The target is a DUF559 domain-containing protein from Alphaproteobacteria.

Target sequence: MPPIQTIRRARKLRRIMTPPEVILWQHLRRSPMGLKFRRQHPIGPYVLDFYRPSAKTGIEIDGAVNDMGENPEHDLHRNAWLCEHGIAIIRIPAREVLRTPETAVAALVSTCQR

Starting antibody Fv, with heavy (HC) and light (LC) chains each numbered sequentially: VH: QVQLQESGPGLVKPSETLSLTCTVSGFSVSSYDLHWVRQAPGKGLEWLGVIEDYGETNYNTPFTSRLTISVDTSKNQFSLKLSSVTAADTAVYYCARSSSSDFDHWGQGTLVTVSS VL: EIVLTQSPDFQSVTPKEKVTITCRASQSAQVLLHWYQQKPDQSPKLLIKHAEFLESGIPSRFSGSGSGTDFTLTINSLEAEDAATYYCQQSYSDPWTFGQGTKLEIK

Predicted complex (target, then binder):
Amino acid sequence: MPPIQTIRRARKLRRIMTPPEVILWQHLRRSPMGLKFRRQHPIGPYVLDFYRPSAKTGIEIDGAVNDMGENPEHDLHRNAWLCEHGIAIIRIPAREVLRTPETAVAALVSTCQR
Amino acid sequence: QVQLQESGPGLVKPSETLSLTCTVSGFSVSSYDLHWVRQAPGKGLEWLGVIEDYGETNYNTPFTSRLTISVDTSKNQFSLKLSSVTAADTAVYYCARSSSSDFDHWGQGTLVTVSS
Amino acid sequence: EIVLTQSPDFQSVTPKEKVTITCRASQSAQVLLHWYQQKPDQSPKLLIKHAEFLESGIPSRFSGSGSGTDFTLTINSLEAEDAATYYCQQSYSDPWTFGQGTKLEIK
Repeated sequence: MPPIQTIRRARKLRRIMTPPEVILWQHLRRSPMGLKFRRQHPIGPYVLDFYRPSAKTGIEIDGAVNDMGENPEHDLHRNAWLCEHGIAIIRIPAREVLRTPETAVAALVSTCQR
Repeated sequence: QVQLQESGPGLVKPSETLSLTCTVSGFSVSSYDLHWVRQAPGKGLEWLGVIEDYGETNYNTPFTSRLTISVDTSKNQFSLKLSSVTAADTAVYYCARSSSSDFDHWGQGTLVTVSS
Repeated sequence: EIVLTQSPDFQSVTPKEKVTITCRASQSAQVLLHWYQQKPDQSPKLLIKHAEFLESGIPSRFSGSGSGTDFTLTINSLEAEDAATYYCQQSYSDPWTFGQGTKLEIK
């Protein structure tokens, strides 16, 4: 398979994004202020909602349905793993993405440029 | 201060090509998704298609063989061409932009009549 | 294609009363459903985005609710200037589609 066709197939076969993910991606795919993002990025044993490779920074939308019972322990292991591997996480509330997506993107971009 | 304005001929003969231009101000055509929507007299709204910021287009299924949407970044304009028109293509044509998934700004609309 | 069916098609209403307009989707649109107001000889105007979020500059008497297949636009204390046609629109699935419209008139 050619590399370009593989990339296109991977994009088409990604999990259906939630509405906040769809909305945020519509802005991030345009490389705001030159910042480059990937969606649904696998990193070690985890998948990040979005990822900025040049800065090893994940972007996660908060407000997803909670996992049963394991959430606090799983989150601690996940955060520890990401920290050990030098991966920063920026968290964005889902409701703010739905309410004022342009403002949410501007805040994200400002954080990325600090 | 964001504005969109449609322009073009108000009368087009059957079988010819309907051609419209949307001139925008207050934003760059390269920074938003740009849409055409139409409304036949006394009828509802119909989405025609979109051109995205890298020139990729997506057209509503009935129009895939007849519709072309293009952008001219140097003039801050985007355009619609609809070939092989019939009386059924008589409508008010709107240009609109979207930043995520809703149409937050619309042009004022222009009536195009398809008649002999 | 997601078909949006609005109810009612037409309603004659008294000022200061509460008006409810519904939009039913043939398949889930999740929360990617928007509401527009169109006055005679004018372009549509965005009222509500993402099912429930009021667009800047729109009066607080307008509100939206719903998710999945059932959505509602509410006008709480109707004013004379609210006489218009209202459309729902989904952006969850291509092609993007509109409901057939609901015309409100003032008694």

Every structure here, and every verdict on whether a substitution helps, harms or leaves binding alone, is computed rather than measured.

Round 1 makes the substitution LC V31->Y in CDR-L1, and predicted affinity decreases sharply. The original valine rests against target P19, a small branched side chain meeting a nonpolar ring. With tyrosine, the antibody cannot be placed reliably on the target, so there are no new contacts to interpret. The larger side chain may simply lack room. The starting design remains the parent sequence, the best so far and the base for the next substitution.

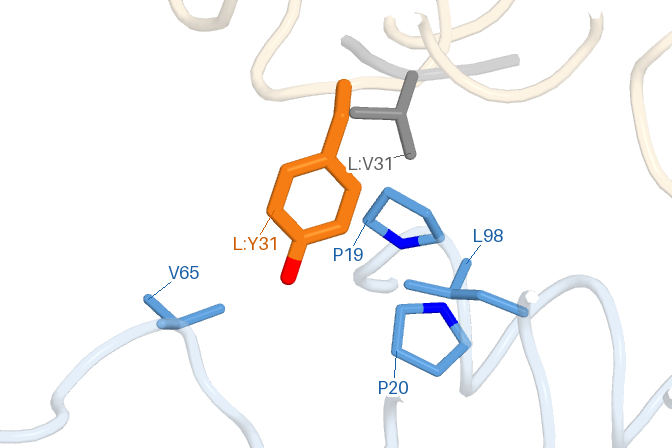
LC V31->Y beside target P19, P20, V65 and L98, with the old side chain in gray, the new one in orange and target residues in blue. Dashes in these pictures mark polar contacts in a single prediction; the text follows the consensus of the predictions, so the two can differ.

Round 2 tries HC S101->Y in CDR-H3, and the variant is expected to be a much stronger binder. Serine has no consistent contact with the target, whereas tyrosine lies against the helical target residues V22, I23 and Q26. A broad ring can cover the nonpolar side chains of valine and isoleucine, which probably explains much of the gain.

The neighbors adjust too. HC D33 gains a hydrogen bond to target Q26, and HC S100 trades its contact with target I23 for one with P101 and a hydrogen bond to H27. A salt bridge from HC E52 to target R29 is lost. HC Y101 joins the parent sequence.

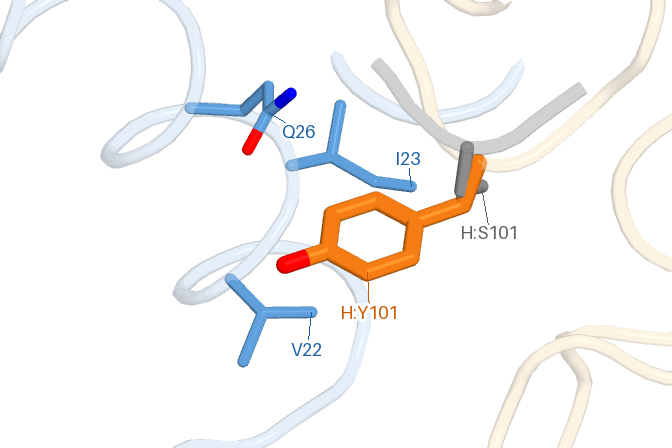
HC S101->Y with target V22, I23 and Q26.

In round 3, HC D53->N/Y101->F leaves predicted affinity about the same. In CDR-H2, the neutral asparagine still touches target R30 but gives up the aspartate's salt bridges to target R29 and R30. Phenylalanine covers target V22, I23 and Q26 just as tyrosine does. This suggests that neither the tyrosine hydroxyl nor the charge at HC 53 is essential, although opposing effects of the two substitutions could be cancelling. The parent sequence is kept.

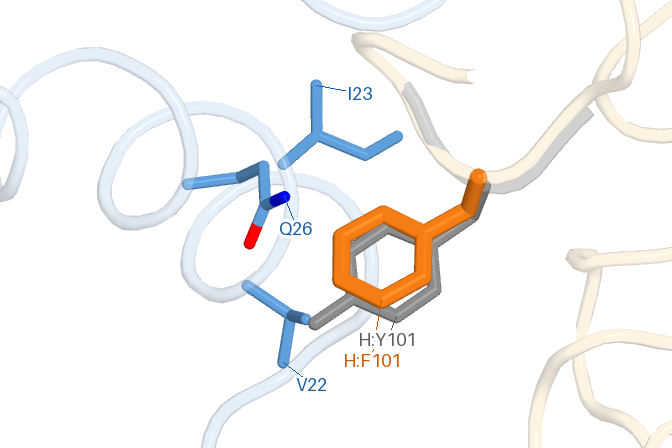
HC Y101->F with target V22, I23 and Q26.

Round 4, HC V29->I in CDR-H1, ranks about level with the parent sequence. Neither residue makes lasting contact with the target, so the extra methylene group has no evident way to contribute. The substitution is not carried forward.

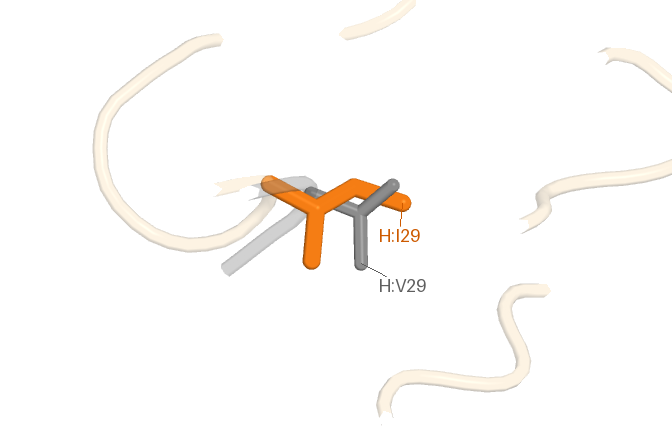
HC V29->I, with no target residue near enough to be drawn.

With HC Y101->H in round 5, the antibody is expected to be a far weaker binder. Where tyrosine sits on target V22, I23 and Q26, the histidine variant yields no trustworthy bound structure. Histidine is aromatic, but it is smaller and more polar than tyrosine or phenylalanine, so this patch seems to need a larger, more hydrophobic ring. Tyrosine stays.

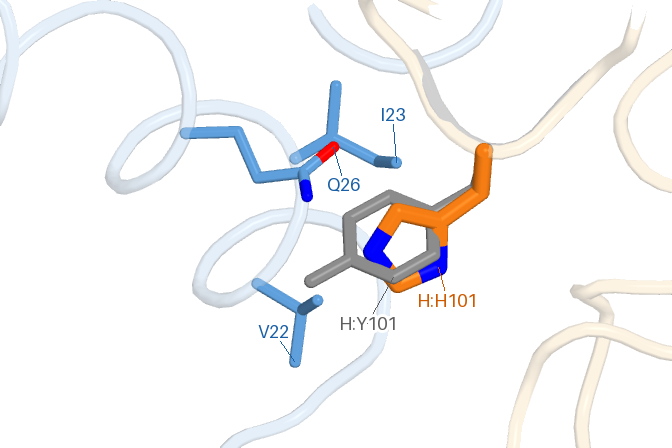
HC Y101->H with target V22, I23 and Q26.

Round 6 combines HC Y32->W/LC F53->Q and ranks far worse. In the parent sequence, HC Y32 in CDR-H1 only grazes target R30, while LC F53 in CDR-L2 nestles against target R95, L98 and R99. A phenyl ring suits both leucine and the long hydrocarbon stems of arginine, and polar glutamine is probably a poor replacement. However, the variant's placement is uncertain and the bulky tryptophan could also interfere, so neither substitution can be blamed alone. Both are dropped.

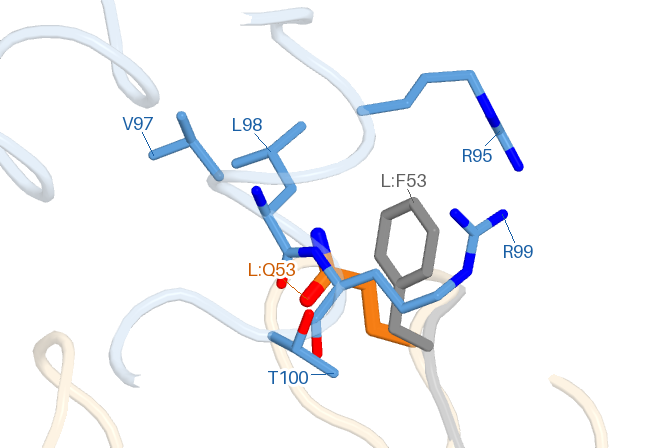
LC F53->Q, overlaid on the parent's pose, with target R95, V97, L98, R99 and T100.

Round 7 introduces LC K49->D, and predicted affinity decreases steeply. Although it belongs to the framework, this lysine donates a hydrogen bond to the backbone of target R99. No dependable complex emerges with aspartate, which is shorter, oppositely charged and unable to donate that bond to a backbone carbonyl. Any of these differences could matter. The parent sequence keeps its lysine.

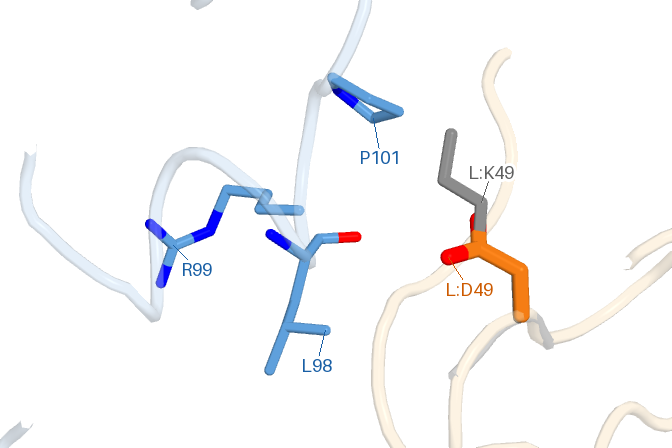
LC K49->D, overlaid on the parent's pose, with target L98, R99 and P101.

HC Y101->I, in round 8, is expected to give a weaker binder. Isoleucine still reaches target V22, I23 and Q26, but the antibody shifts. The hydrogen bond from HC D33 to target Q26 and the contact between HC S100 and target P101 disappear, while HC S99 gains a backbone hydrogen bond to target R30. Touching the same residues is apparently not enough: a branched side chain may seat the loop differently from a flat ring. The parent sequence is unchanged.

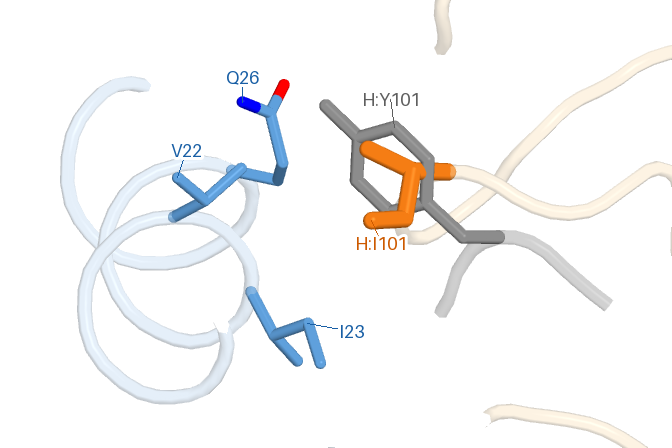
HC Y101->I with target V22, I23 and Q26.

Round 9 tests HC Y101->L/D102->P, which ranks much worse. The antibody moves, and leucine meets target P101 instead of V22, I23 and Q26. HC D33 loses its hydrogen bond to target Q26, HC D53 its salt bridge to target R30, and HC S99 its backbone hydrogen bond to target H27. HC 102 has no stable target contact before or after, but proline there could reshape CDR-H3. That effect cannot be separated from the loss of the ring, and neither substitution is kept.

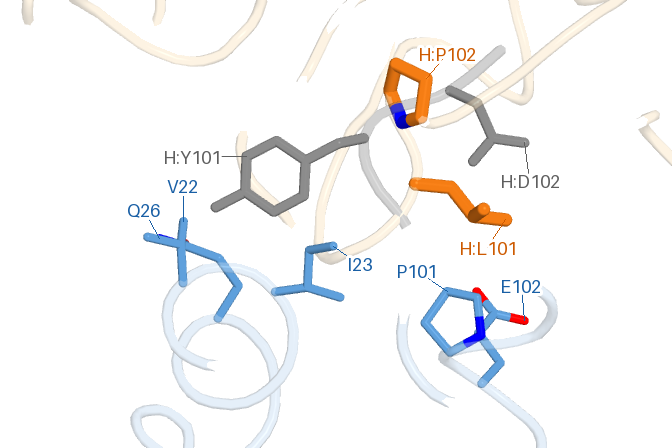
HC Y101->L/D102->P with target V22, I23, Q26, P101 and E102.

Round 10 brings HC E56->K/S99->P, and predicted affinity increases. HC 56, in CDR-H2, does not engage the target steadily as either residue. In CDR-H3, proline preserves the backbone hydrogen bond to target H27 but lacks serine's hydrogen bond to target E102. HC Y32 now bonds to E102 and adds a backbone hydrogen bond to target R30, while HC S98 gains one to target Q26. HC D104 no longer sits close to the like charge of target E102, and HC D53 loses its salt bridge to target R30.

Proline restricts the backbone and may hold the loop in a favorable shape, but the charge reversal at HC 56 could also contribute. Both substitutions enter the parent sequence.

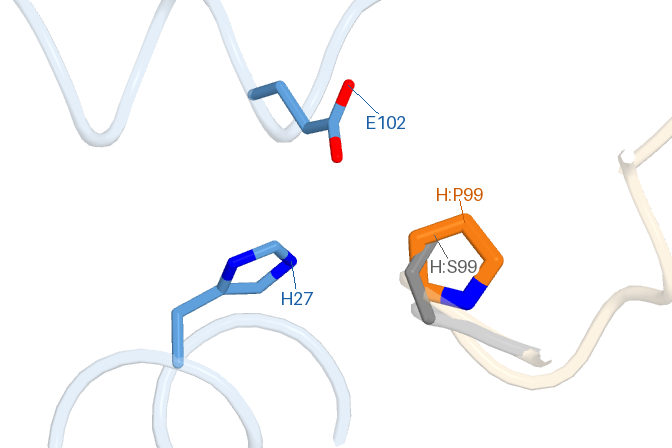
HC S99->P with target H27 and E102.

In round 11, LC F53->L is expected to make a much weaker binder. Phenylalanine spans target R95, L98 and R99, whereas the leucine variant finds no convincing binding mode. Because this substitution is made alone, it shows that the position itself is sensitive. Leucine is also hydrophobic, so the ring's breadth and flatness are probably what count. LC F53 is retained.

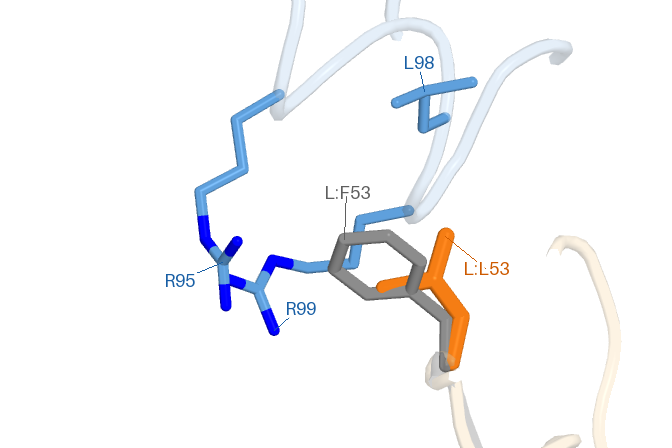
LC F53->L, overlaid on the parent's pose, with target R95, L98 and R99.

Round 12 applies HC Y101->I to the updated parent sequence, and the result ranks far worse. Here tyrosine covers target V22, I23 and Q26 and also makes a backbone hydrogen bond to Q26. Isoleucine keeps only the I23 contact. As the antibody shifts, HC S100 comes against target Q26, but HC S30 and Y32 lose their backbone hydrogen bonds to target R30, and HC Y32 releases target E102. The penalty is larger than in round 8, perhaps because more contacts now depend on how the ring seats the loop. Tyrosine again stays.

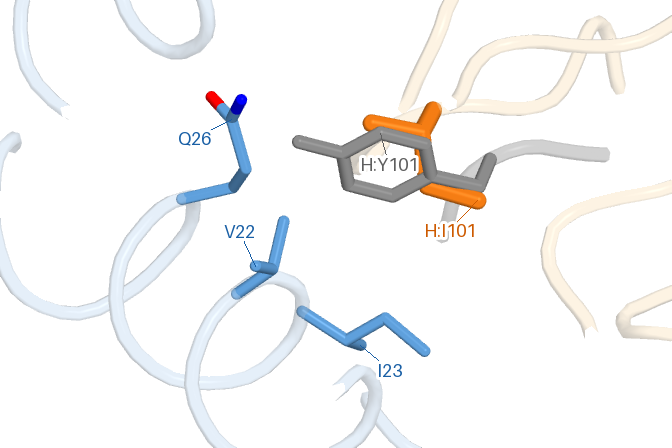
HC Y101->I beside target V22, I23 and Q26.

For LC L32->G/F53->L in round 13, predicted affinity decreases greatly. Glycine removes the CDR-L1 side chain that touches target P19 and I23, and leucine replaces the ring lying on target R95, L98 and R99. The modelled complex is too uncertain to interpret. Since LC F53->L is already very damaging alone, this round says little about LC L32. The pair is discarded.

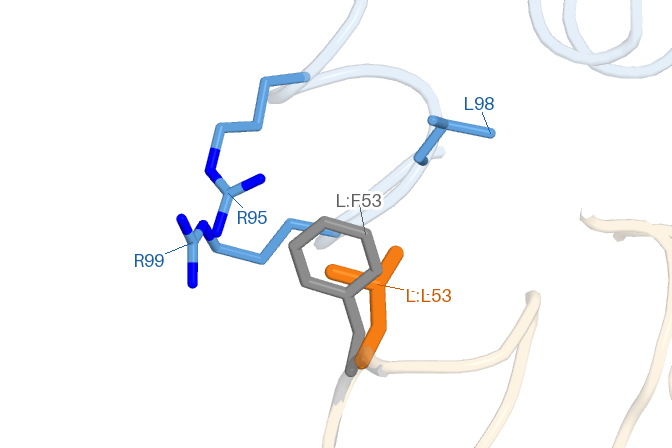
LC F53->L from the paired substitution, overlaid on the parent's pose, with target R95, L98 and R99.

Round 14 makes HC S98->D in CDR-H3, and the variant ranks better. Serine's backbone hydrogen bond to target Q26 gives way to one from the aspartate side chain, a good acceptor for a glutamine amide. HC R97 gains a salt bridge to target E102, HC Y32 settles against that same glutamate, and HC D53 against target R29. In exchange, HC S100 loses its hydrogen bond to target H27, HC Y101 its backbone bond to target Q26, and LC L32 its contact with target I23. The benefit may come from this wider rearrangement as much as from the new bond. HC D98 is carried forward.

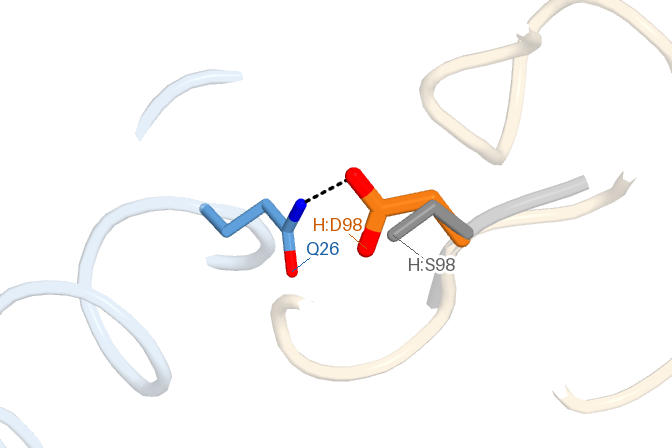
HC S98->D with target Q26.

Round 15 tries LC K49->V, and the antibody is expected to be a far weaker binder. Valine's side chain cannot supply lysine's hydrogen bond to the backbone of target R99, and no reliable bound arrangement is found. Both an acidic and a nonpolar replacement fare badly, which points to the loss of lysine's long, positively charged donor as the shared cause. The parent sequence stands.

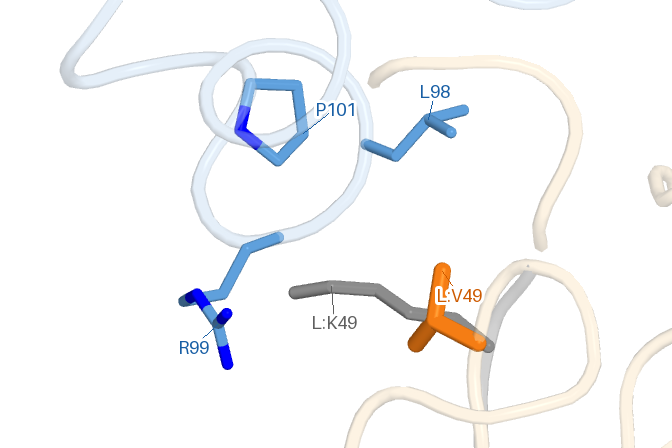
LC K49->V, overlaid on the parent's pose, with target L98, R99 and P101.

The best design overall carries HC E56->K/S98->D/S99->P/S101->Y with an unchanged LC. It ranks far better than the starting design, and its interface is predicted with confidence.

Its sequence: VH: QVQLQESGPGLVKPSETLSLTCTVSGFSVSSYDLHWVRQAPGKGLEWLGVIEDYGKTNYNTPFTSRLTISVDTSKNQFSLKLSSVTAADTAVYYCARDPSYDFDHWGQGTLVTVSS VL: EIVLTQSPDFQSVTPKEKVTITCRASQSAQVLLHWYQQKPDQSPKLLIKHAEFLESGIPSRFSGSGSGTDFTLTINSLEAEDAATYYCQQSYSDPWTFGQGTKLEIK

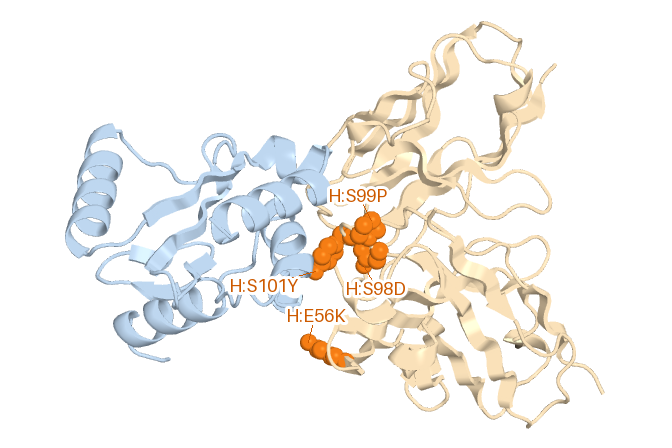
The whole final complex, with the target in pale blue, the antibody in pale orange and the side chains that differ from the start as orange spheres.

Against this target, the predictions favor two aromatic anchors on helical surfaces: tyrosine, or probably phenylalanine, at HC 101 over target V22, I23 and Q26, and phenylalanine at LC 53 over target R95, L98 and R99. They also favor lysine at LC 49 for the target R99 backbone, and compact valine over tyrosine at LC 31 beside target P19.

Around these anchors, the preferred design uses aspartate at HC 98 to bond with target Q26, and proline at HC 99, tested only together with HC K56. Its charges largely complement the target's: HC D33, E52 and D53 face the target R29 and R30 pair, LC E52 meets target R95, and HC R97 meets target E102, although none of these is varied alone. The changes to avoid are histidine or aliphatic side chains at HC 101, loss of the ring at LC 53, a bulky ring at LC 31, and short side chains that cannot donate a hydrogen bond at LC 49.